The target, a four-helix bundle protein from a Phycisphaeraceae bacterium: MPLDASYKKLPACRTSMRLASAVYALTRHFPDDEKSGLSATLKRSAAALPTRLAESHQAADPDGSARAIDGAQTALRELGAYLDVAQRLRMTSRWRFRAARRQADKLADRLGAMVDRLSEADAERIS

The starting binder, an antibody Fv: VH: QVQLVESGGGVVQPGRSLRLSCAASGFTFSDTDMHWVRQAPGKGLEWVALIRSDGSKKYYSDSVKGRFTISRDNSKNTLYLQLKSLRPDDTAVYYCVGTRKLGWSDSFAHWGQGTLVTVSS VL: DIQMTQSPSSLSASIGDRVTITCRASRHVARRLNWYQHKPGRAPKLLIYEASNLHAGVPSRFSGSGSGTDFTFTISSLQPEDFATYYCQQTRSALSAFGGGTKVDIK

The predicted pose of the binder on its target:
């Protein structure tokens, strides 16, 4: 099965861009003295997710797809950890984190679906 | 409490058939992908077959493809394995296995006690 | 097909020893690798999922590491109940596969 021709149309890619937007919006409410610290780290981490998904879409074979999906899952775990730190440190009110967490949860579900599809594609190509 | 109980094993001659059953309880069977795994005497674990929770897809190892059929009856919480054209190297303990999604993939979290199939003249 | 090569096939160890088992996949499996313990007359038991996560109720002396193609399973201080055969399993493909097993015997 050939890969999708455009990564921007993938549900996971759209969700990763919404997550990045939500993180950028969230960090505007952080204290000014955190703009170069935790805020910058959060934005960089969230912006990396679309890049990881582009790598998955451009992969020529299932092994490349597996590596790229793993990279995206790792980046999402890291972003989740940074969000947890920011919320525990009360960088802004708890309710302001909800949009970013909602998009992160959706992306986790999308990545899970991609793992499921890879698992079945491997098996069906061989059988 | 999750319970998987295999039955239907026994001693059969080469070329004959057997049907294994696995009675499941303690979890929502109809939401669970199910597997068979076997272990021949003195050998390691060998994955045999998978059936998806709704029965829509079935997968087999090359060693049994064309001879074994996995099936399920969700109304009876029962998994089946039909073994046809049995060979001596199909001699093994056959385990019924239920999965749990742990992290991003399914893990073989629930195992039955096994049922022995012996294929000999 | 994703083949799993497990090493060593057997080893002898004393109570208290650190035991290390390796598993190599023929293709990249990311972190989709599980470890099982199997004792004669019993069903296999899941110990570790996704390369490094302990399943509920598994003692902390068990650990796993690795990603991609090379994986390591460690028992930090071998206990009498740990003498068993250990298997790795790739879960990347629906056509799953186990390693050949490592029998851990008392020295």
């Amino acid at each position: 099965m050939p890969l999708d021709a455009s990564y921007k149309k993938l549900p996971a890619c759209r969700t990763s861009m919404r997550l990045a937007s939500a993180v950028y919006a969230l960090t505007r409410h952080f204290p000014d003295d955190e703009k170069s610290g935790l805020s910058a780290t959060l934005k960089r981490s969230a912006a990396a997710l679309p890049t990881r998904l582009a790598e998955s879409h451009q992969a020529a074979d299932p092994d490349g797809s597996a590596r790229a999906i793993d990279g995206a899952q790792t980046a999402l775990r890291e972003l989740g950890a940074y969000l947890d730190v920011a919320q525990r440190l009360r960088m802004t009110s708890r309710w302001r984190f909800r949009a970013a967490r909602r998009q992160a949860d959706k992306l986790a579900d999308r990545l899970g679906a991609m793992v499921d599809r890879l698992s079945e594609a491997d098996a069906e190509r061989i059988s | 409490q999750v319970q998987l109980v295999e039955s239907g094993g026994g001693v059969v001659q080469p070329g004959r058939s057997l049907r294994l059953s696995c009675a499941a309880s303690g979890f929502t069977f109809s939401d669970t992908d199910m597997h068979w795994v076997r272990q021949a005497p003195g050998k390691g674990l060998e994955w045999v077959a998978l059936i998806r929770s709704d029965g829509s897809k079935k997968y087999y190892s090359d060693s049994v493809k064309g001879r074994f059929t996995i099936s399920r009856d969700n109304s009876k919480n029962t998994l089946y394995l039909q073994l046809k054209s049995l060979r001596p190297d199909d001699t093994a303990v056959y385990y019924c296995v239920g999965t749990r999604k742990l992290g991003w993939s399914d893990s073989f979290a629930h195992w039955g006690q096994g049922t022995l199939v012996t294929v000999s003249s | 097909d994703i083949q799993m090569t497990q090493s060593p096939s057997s080893l002898s160890a004393s109570i208290g020893d650190r035991v290390t088992i390796t598993c190599r996949a023929s293709r990249h499996v990311a972190r989709r690798l599980n470890w099982y313990q199997h004792k004669p007359g019993r069903a296999p038991k899941l110990l570790i999922y996704e390369a490094s996560n302990l399943h509920a109720g598994v003692p902390s002396r068990f650990s796993g590491s690795g990603s991609g193609t090379d994986f390591t399973f460690t028992i930090s201080s071998l206990q009498p109940e740990d003498f068993a055969t250990y298997y790795c399993q790739q879960t990347r493909s629906a056509l799953s596969a186990f390693g050949g097993g490592t029998k851990v015997d008392i020295k």

The site spanned two helical stretches of the target, P62 to R77 and A108 to E120, and the tail from D122 to S127. It mixed acidic side chains such as D63, D70, D116 and E120 with nonpolar ones such as A66, I69 and V115. Residues are numbered sequentially along each chain, not by an antibody convention. All structures and outcomes here are computed predictions, plausible but untested by experiment.

Each round altered the best design so far, called the parent. Round 1 tried light-chain A30I in CDR-L1, and the modelled interaction got stronger. Alanine had touched only the target's D70, whereas isoleucine also reached A66 and V115. The larger, branched side chain probably filled a nonpolar space between the two helices. Nearby, light-chain H28 gained a hydrogen bond to the target's D70, and light-chain R32 replaced heavy-chain K101 as the salt-bridge partner of the target's D116. This design became the parent.

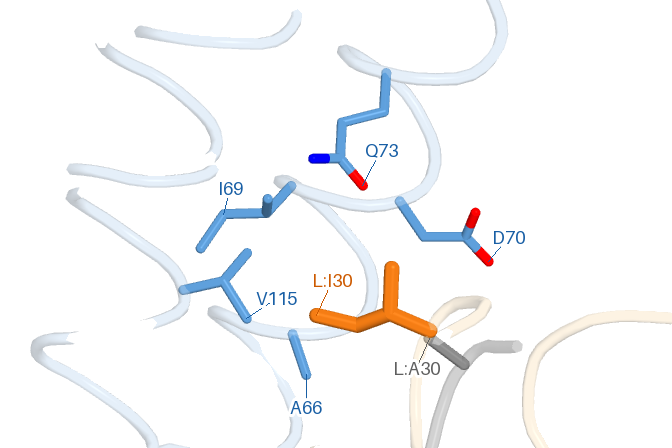
Light-chain A30I near the target's A66, I69, D70 and V115, with the old side chain gray, the new one orange and target residues blue. Only one of the repeated predictions is pictured each time, with dashes for its possible hydrogen bonds; some don't hold up in repeat predictions, and the text doesn't count them.

Round 2 combined heavy-chain K57Y with light-chain A94V, and the result was more likely to bind, by the model. In CDR-H2, lysine's salt bridges to the target's E120 and E124 gave way to tyrosine lying against R125 and S127. Heavy-chain K58 gained a backbone hydrogen bond to the target's I126, and heavy-chain Y59 settled against the target's E124 and R125. In CDR-L3, valine kept a backbone hydrogen bond to the target's S119 and added packing against it. A closer fit along the tail may have outweighed the lost charge pairs, though neither change can be credited alone. Both were carried forward.

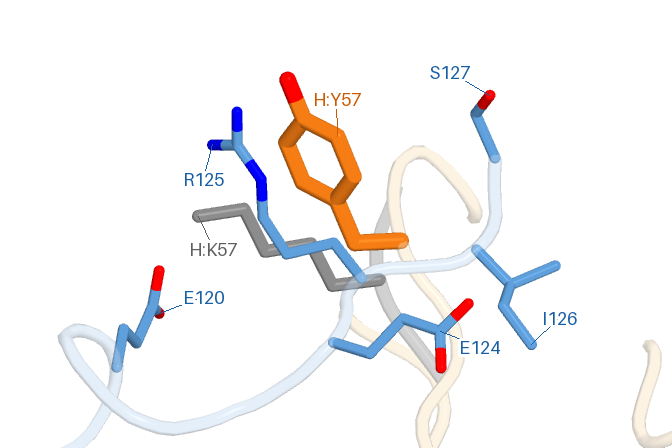
Heavy-chain K57Y with the target's E120, E124, R125, I126 and S127.

In round 3, light-chain R92Y weakened the modelled interaction. This CDR-L3 arginine had formed a salt bridge with the target's D63. Tyrosine instead leaned on the target's V115 and S119, with a backbone hydrogen bond to the latter, and several heavy-chain contacts with the tail disappeared. The new packing apparently could not make up for these losses, and arginine stayed.

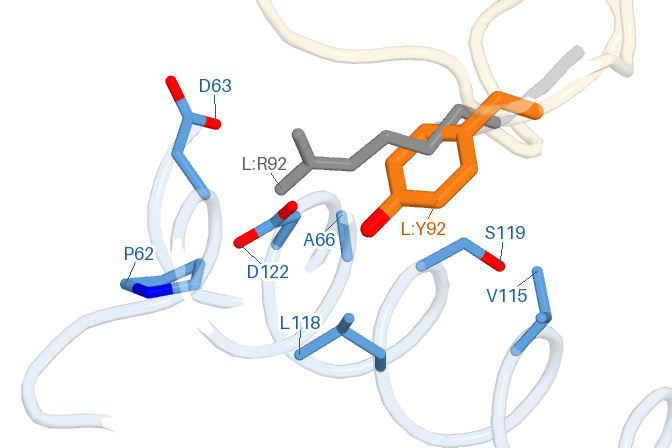
Light-chain R92Y with target residues including D63, V115 and S119.

Light-chain V94R, in round 4, made binding much less likely, by the model. Arginine formed a salt bridge with the target's E120 and touched S119 and A123, but lost valine's backbone hydrogen bond to S119. A compact residue may be needed to let the two backbones meet here. The parent kept its valine.

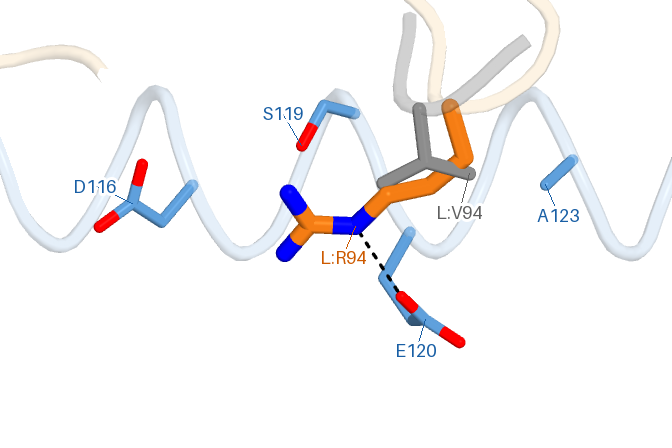
Light-chain V94R with the target's D116, S119, E120 and A123.

Round 5 tested heavy-chain Y59R, and the modelled interaction got weaker. Tyrosine had hydrogen-bonded to the target's E120 while resting on A123, E124 and R125. Arginine offered only a salt bridge to E124, and heavy-chain Y57, K58 and Y60 lost contacts with the tail too. The flat ring seemed to support this whole stretch of the interface, and it was retained.

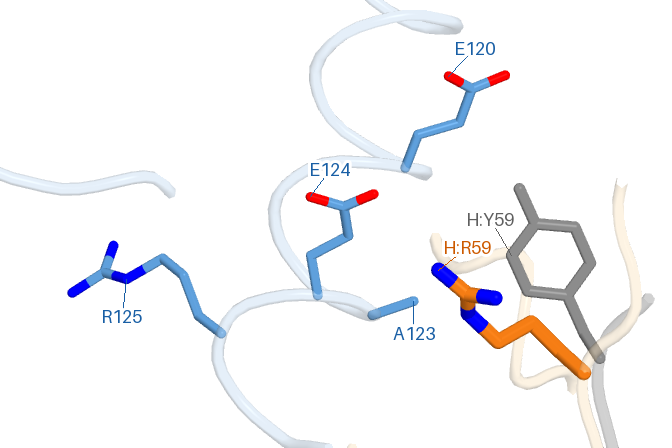
Heavy-chain Y59R with the target's E120, A123, E124 and R125.

Round 6 restored two original alanines with light-chain I30A/V94A, leaving a design far less likely to bind, by the model. Isoleucine had been nestled among the target's A66, I69, D70 and V115, and valine against S119. Without them, no reliable binding pose emerged. This suggested that their bulk mattered, without showing which mattered more. The parent was unchanged.

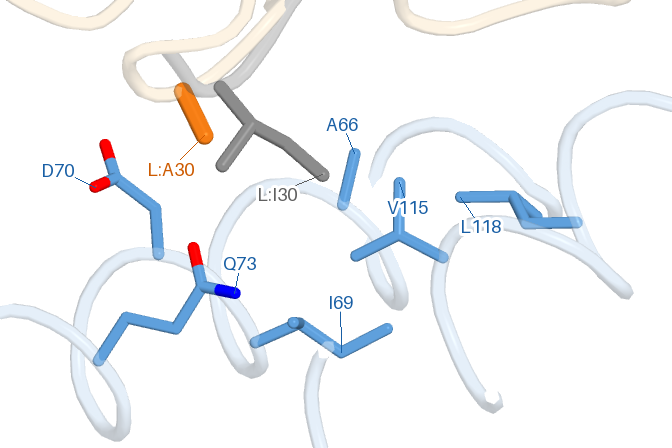
Light-chain I30A, laid onto the parent's pose, near the target's A66, I69, D70 and V115.

With light-chain H28A in round 7, the modelled interaction became much weaker. The CDR-L1 histidine had lain across the target's A66, R67 and D70 and hydrogen-bonded to D70, while alanine only grazed D63 and R67. Light-chain I30 also lost the target's V115, and light-chain R32 its salt bridge to the target's D116, although both found other contacts. Histidine probably helped position the whole loop, and it stayed.

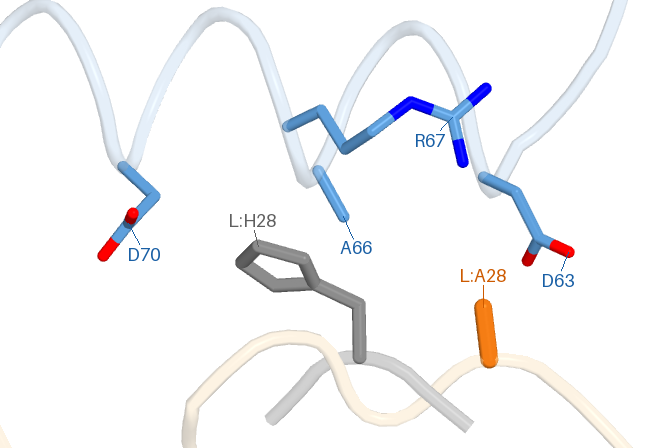
Light-chain H28A with the target's D63, A66, R67 and D70.

Round 8 paired heavy-chain Y59L with light-chain R31E, and binding became far less likely, by the model. No dependable pose was found. Glutamate might in principle have relieved the repulsion between light-chain R31 and the target's R77, while leucine lacked both tyrosine's ring and the hydroxyl that could bond to the target's E120. Their effects could not be separated, and neither was kept.

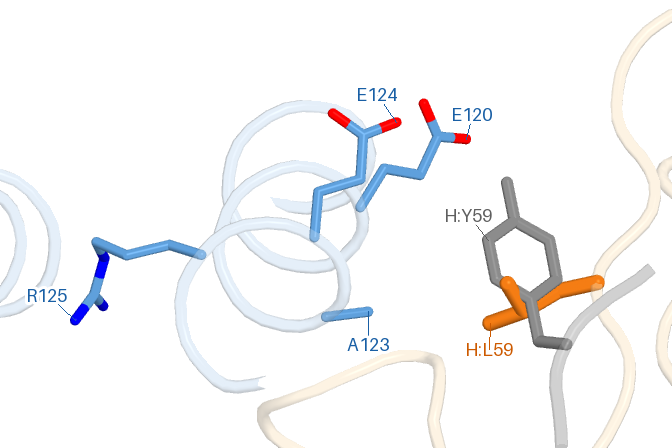
Heavy-chain Y59L with the target's E120, A123, E124 and R125.

Round 9 brought heavy-chain W104Q in CDR-H3, which strengthened the modelled interaction. Tryptophan had rested on the target's Q73, R77 and A108, and glutamine kept only A108. The contacts alone did not explain the gain, though a smaller, polar side chain may have suited this largely polar patch. This design became the new parent.

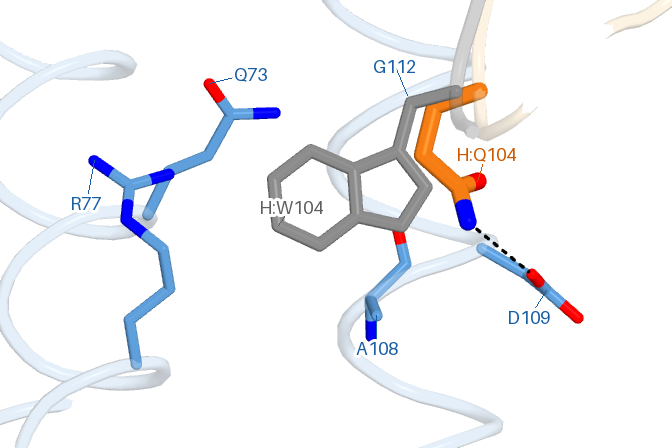
Heavy-chain W104Q near the target's Q73, R77 and A108.

Heavy-chain S56T, in round 10, left the modelled interaction about the same. Serine and threonine both just brushed the target's I126 and S127 from CDR-H2, so the extra methyl group presumably had little to press against. Serine stayed.

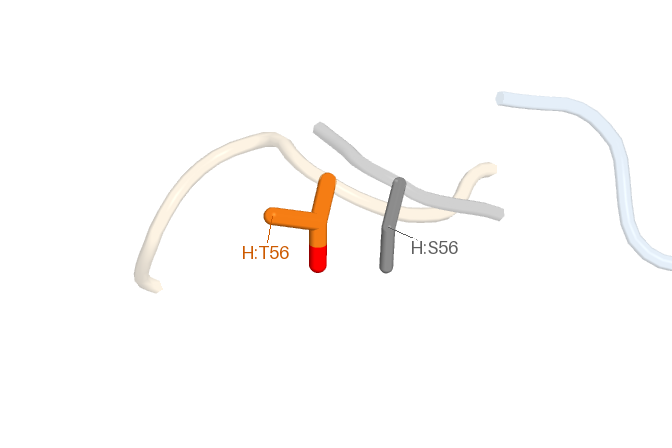
Heavy-chain S56T, with no target residue close enough to draw.

In round 11, heavy-chain Y59D made the design much less likely to bind, by the model. Aspartate held no lasting contact with the target, and heavy-chain Y57, K58 and Y60 again lost contacts with the tail. As with arginine, losing the ring probably unsettled its neighbors, and a negative charge near the target's E120 and E124 may have added to the cost. The change was dropped.

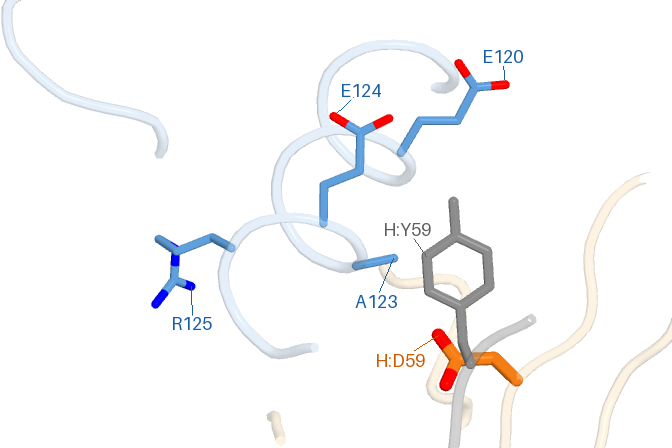
Heavy-chain Y59D with the target's E120, A123, E124 and R125.

Round 12 tried heavy-chain T32D, with no clear effect on the modelled interaction. Neither residue at this CDR-H1 position made steady contact with the target, and the parent stood.

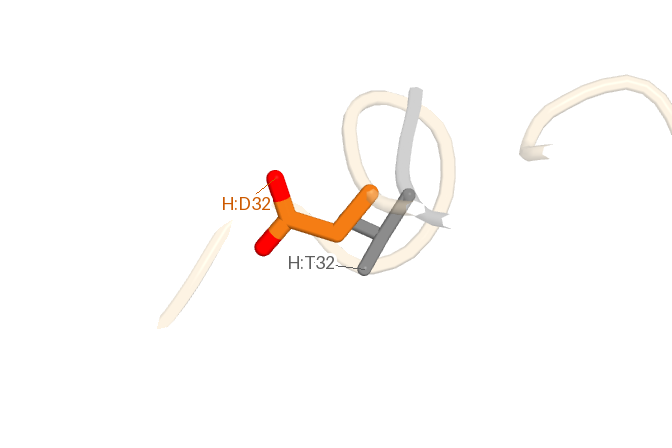
Heavy-chain T32D, with no target residue within drawing range.

After heavy-chain S56Y in round 13, the design was about as likely to bind as the parent, by the model. Tyrosine reached far enough to rest on the target's S127, which serine had only skimmed. A contact at the very tip of the tail seemed to be worth little, and the change was not kept.

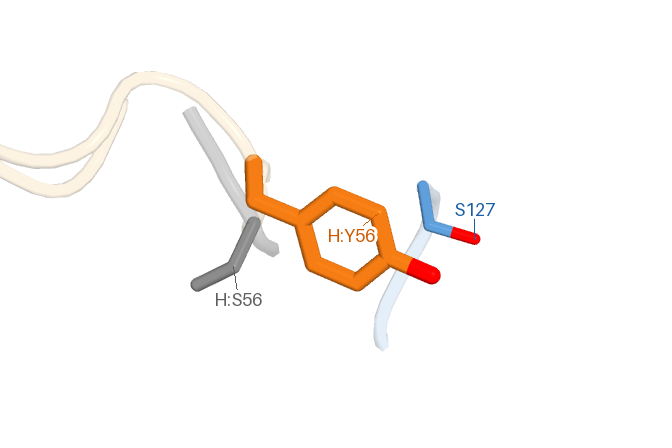
Heavy-chain S56Y with the target's S127.

Light-chain H28N, in round 14, sharply weakened the modelled interaction. The design had no trustworthy pose. Asparagine can form hydrogen bonds, but it lacks the ring that had covered the target's A66, R67 and D70. Together with the alanine result, this suggested that histidine's shape mattered as well as its polarity, so it remained.

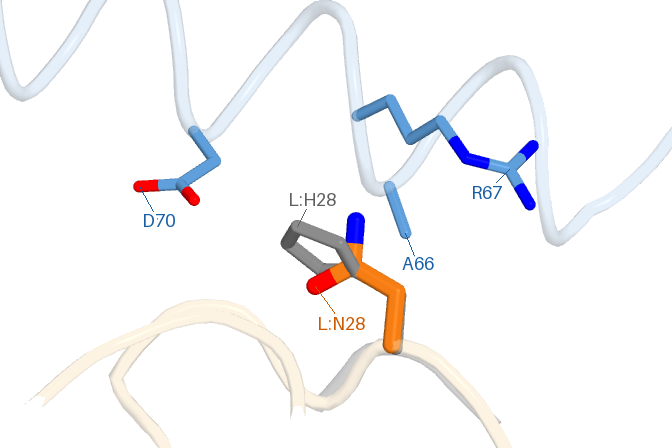
Light-chain H28N, laid onto the parent's pose, with the target's A66, R67 and D70.

Round 15 joined heavy-chain T32D to light-chain S52D, and the modelled interaction was essentially unchanged. The heavy-chain position still made no steady contact. In CDR-L2, aspartate formed a salt bridge with the target's R77 where serine had had no regular partner. Exposed charge pairs often gain little over contact with water, which may have been the case here. Neither change was adopted.

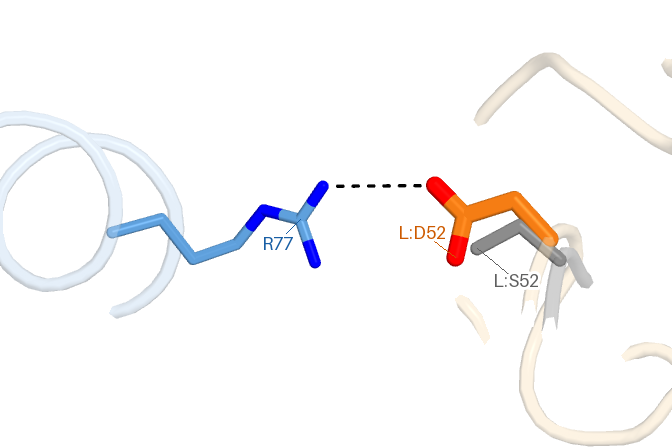
Light-chain S52D with the target's R77.

In round 16, heavy-chain R52Y left the design about equally likely to bind, by the model. A salt bridge from CDR-H2 to the target's E120 became a hydrogen bond to the same residue, and heavy-chain Y57 gained a hydrogen bond to the target's R125. Either polar partner apparently served E120, and the parent kept arginine.

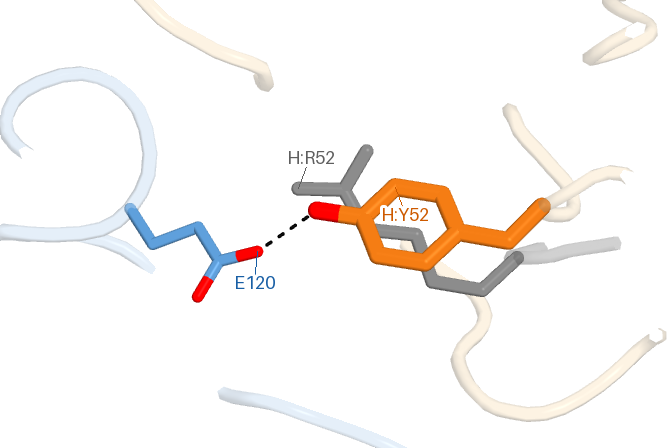
Heavy-chain R52Y with the target's E120.

The best design overall came from round 9 and carried light-chain A30I/A94V and heavy-chain K57Y/W104Q. By the model, it was far more likely to bind than the starting antibody, and its interface was predicted with confidence.

Its sequence: VH: QVQLVESGGGVVQPGRSLRLSCAASGFTFSDTDMHWVRQAPGKGLEWVALIRSDGSYKYYSDSVKGRFTISRDNSKNTLYLQLKSLRPDDTAVYYCVGTRKLGQSDSFAHWGQGTLVTVSS VL: DIQMTQSPSSLSASIGDRVTITCRASRHVIRRLNWYQHKPGRAPKLLIYEASNLHAGVPSRFSGSGSGTDFTFTISSLQPEDFATYYCQQTRSVLSAFGGGTKVDIK

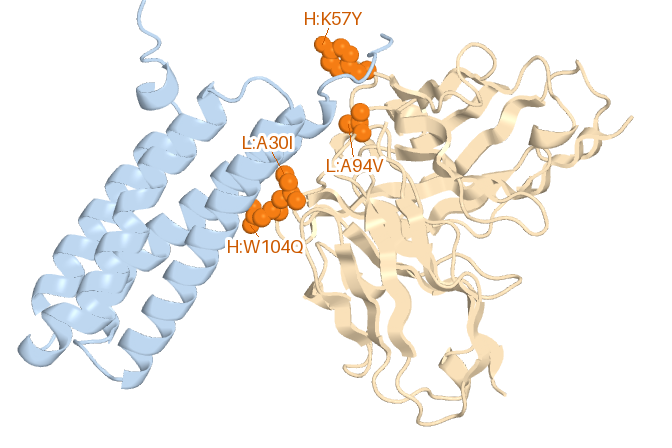
The whole final complex, with the target pale blue, the binder pale orange and side chains that differ from the start as orange spheres.

Against this target, the predictions favored a close fit at a few positions. In the light chain, they favored histidine at 28 to cover and hydrogen-bond to the target's D70, a branched nonpolar residue at 30 between the target's A66, I69 and V115, arginine at 92 for the target's D63, and a compact residue at 94 that kept the backbone bond to the target's S119. In the heavy chain, they favored tyrosine at 59 along the target's tail and glutamine over tryptophan at 104. Tyrosine at heavy-chain 57 was supported only together with valine at light-chain 94. The changes tried at heavy-chain 32, 52 and 56 and light-chain 52 made little predicted difference. Above all, the model disfavored removing the rings at light-chain 28 and heavy-chain 59, or giving up a snug fit for a new salt bridge, even on this acidic surface.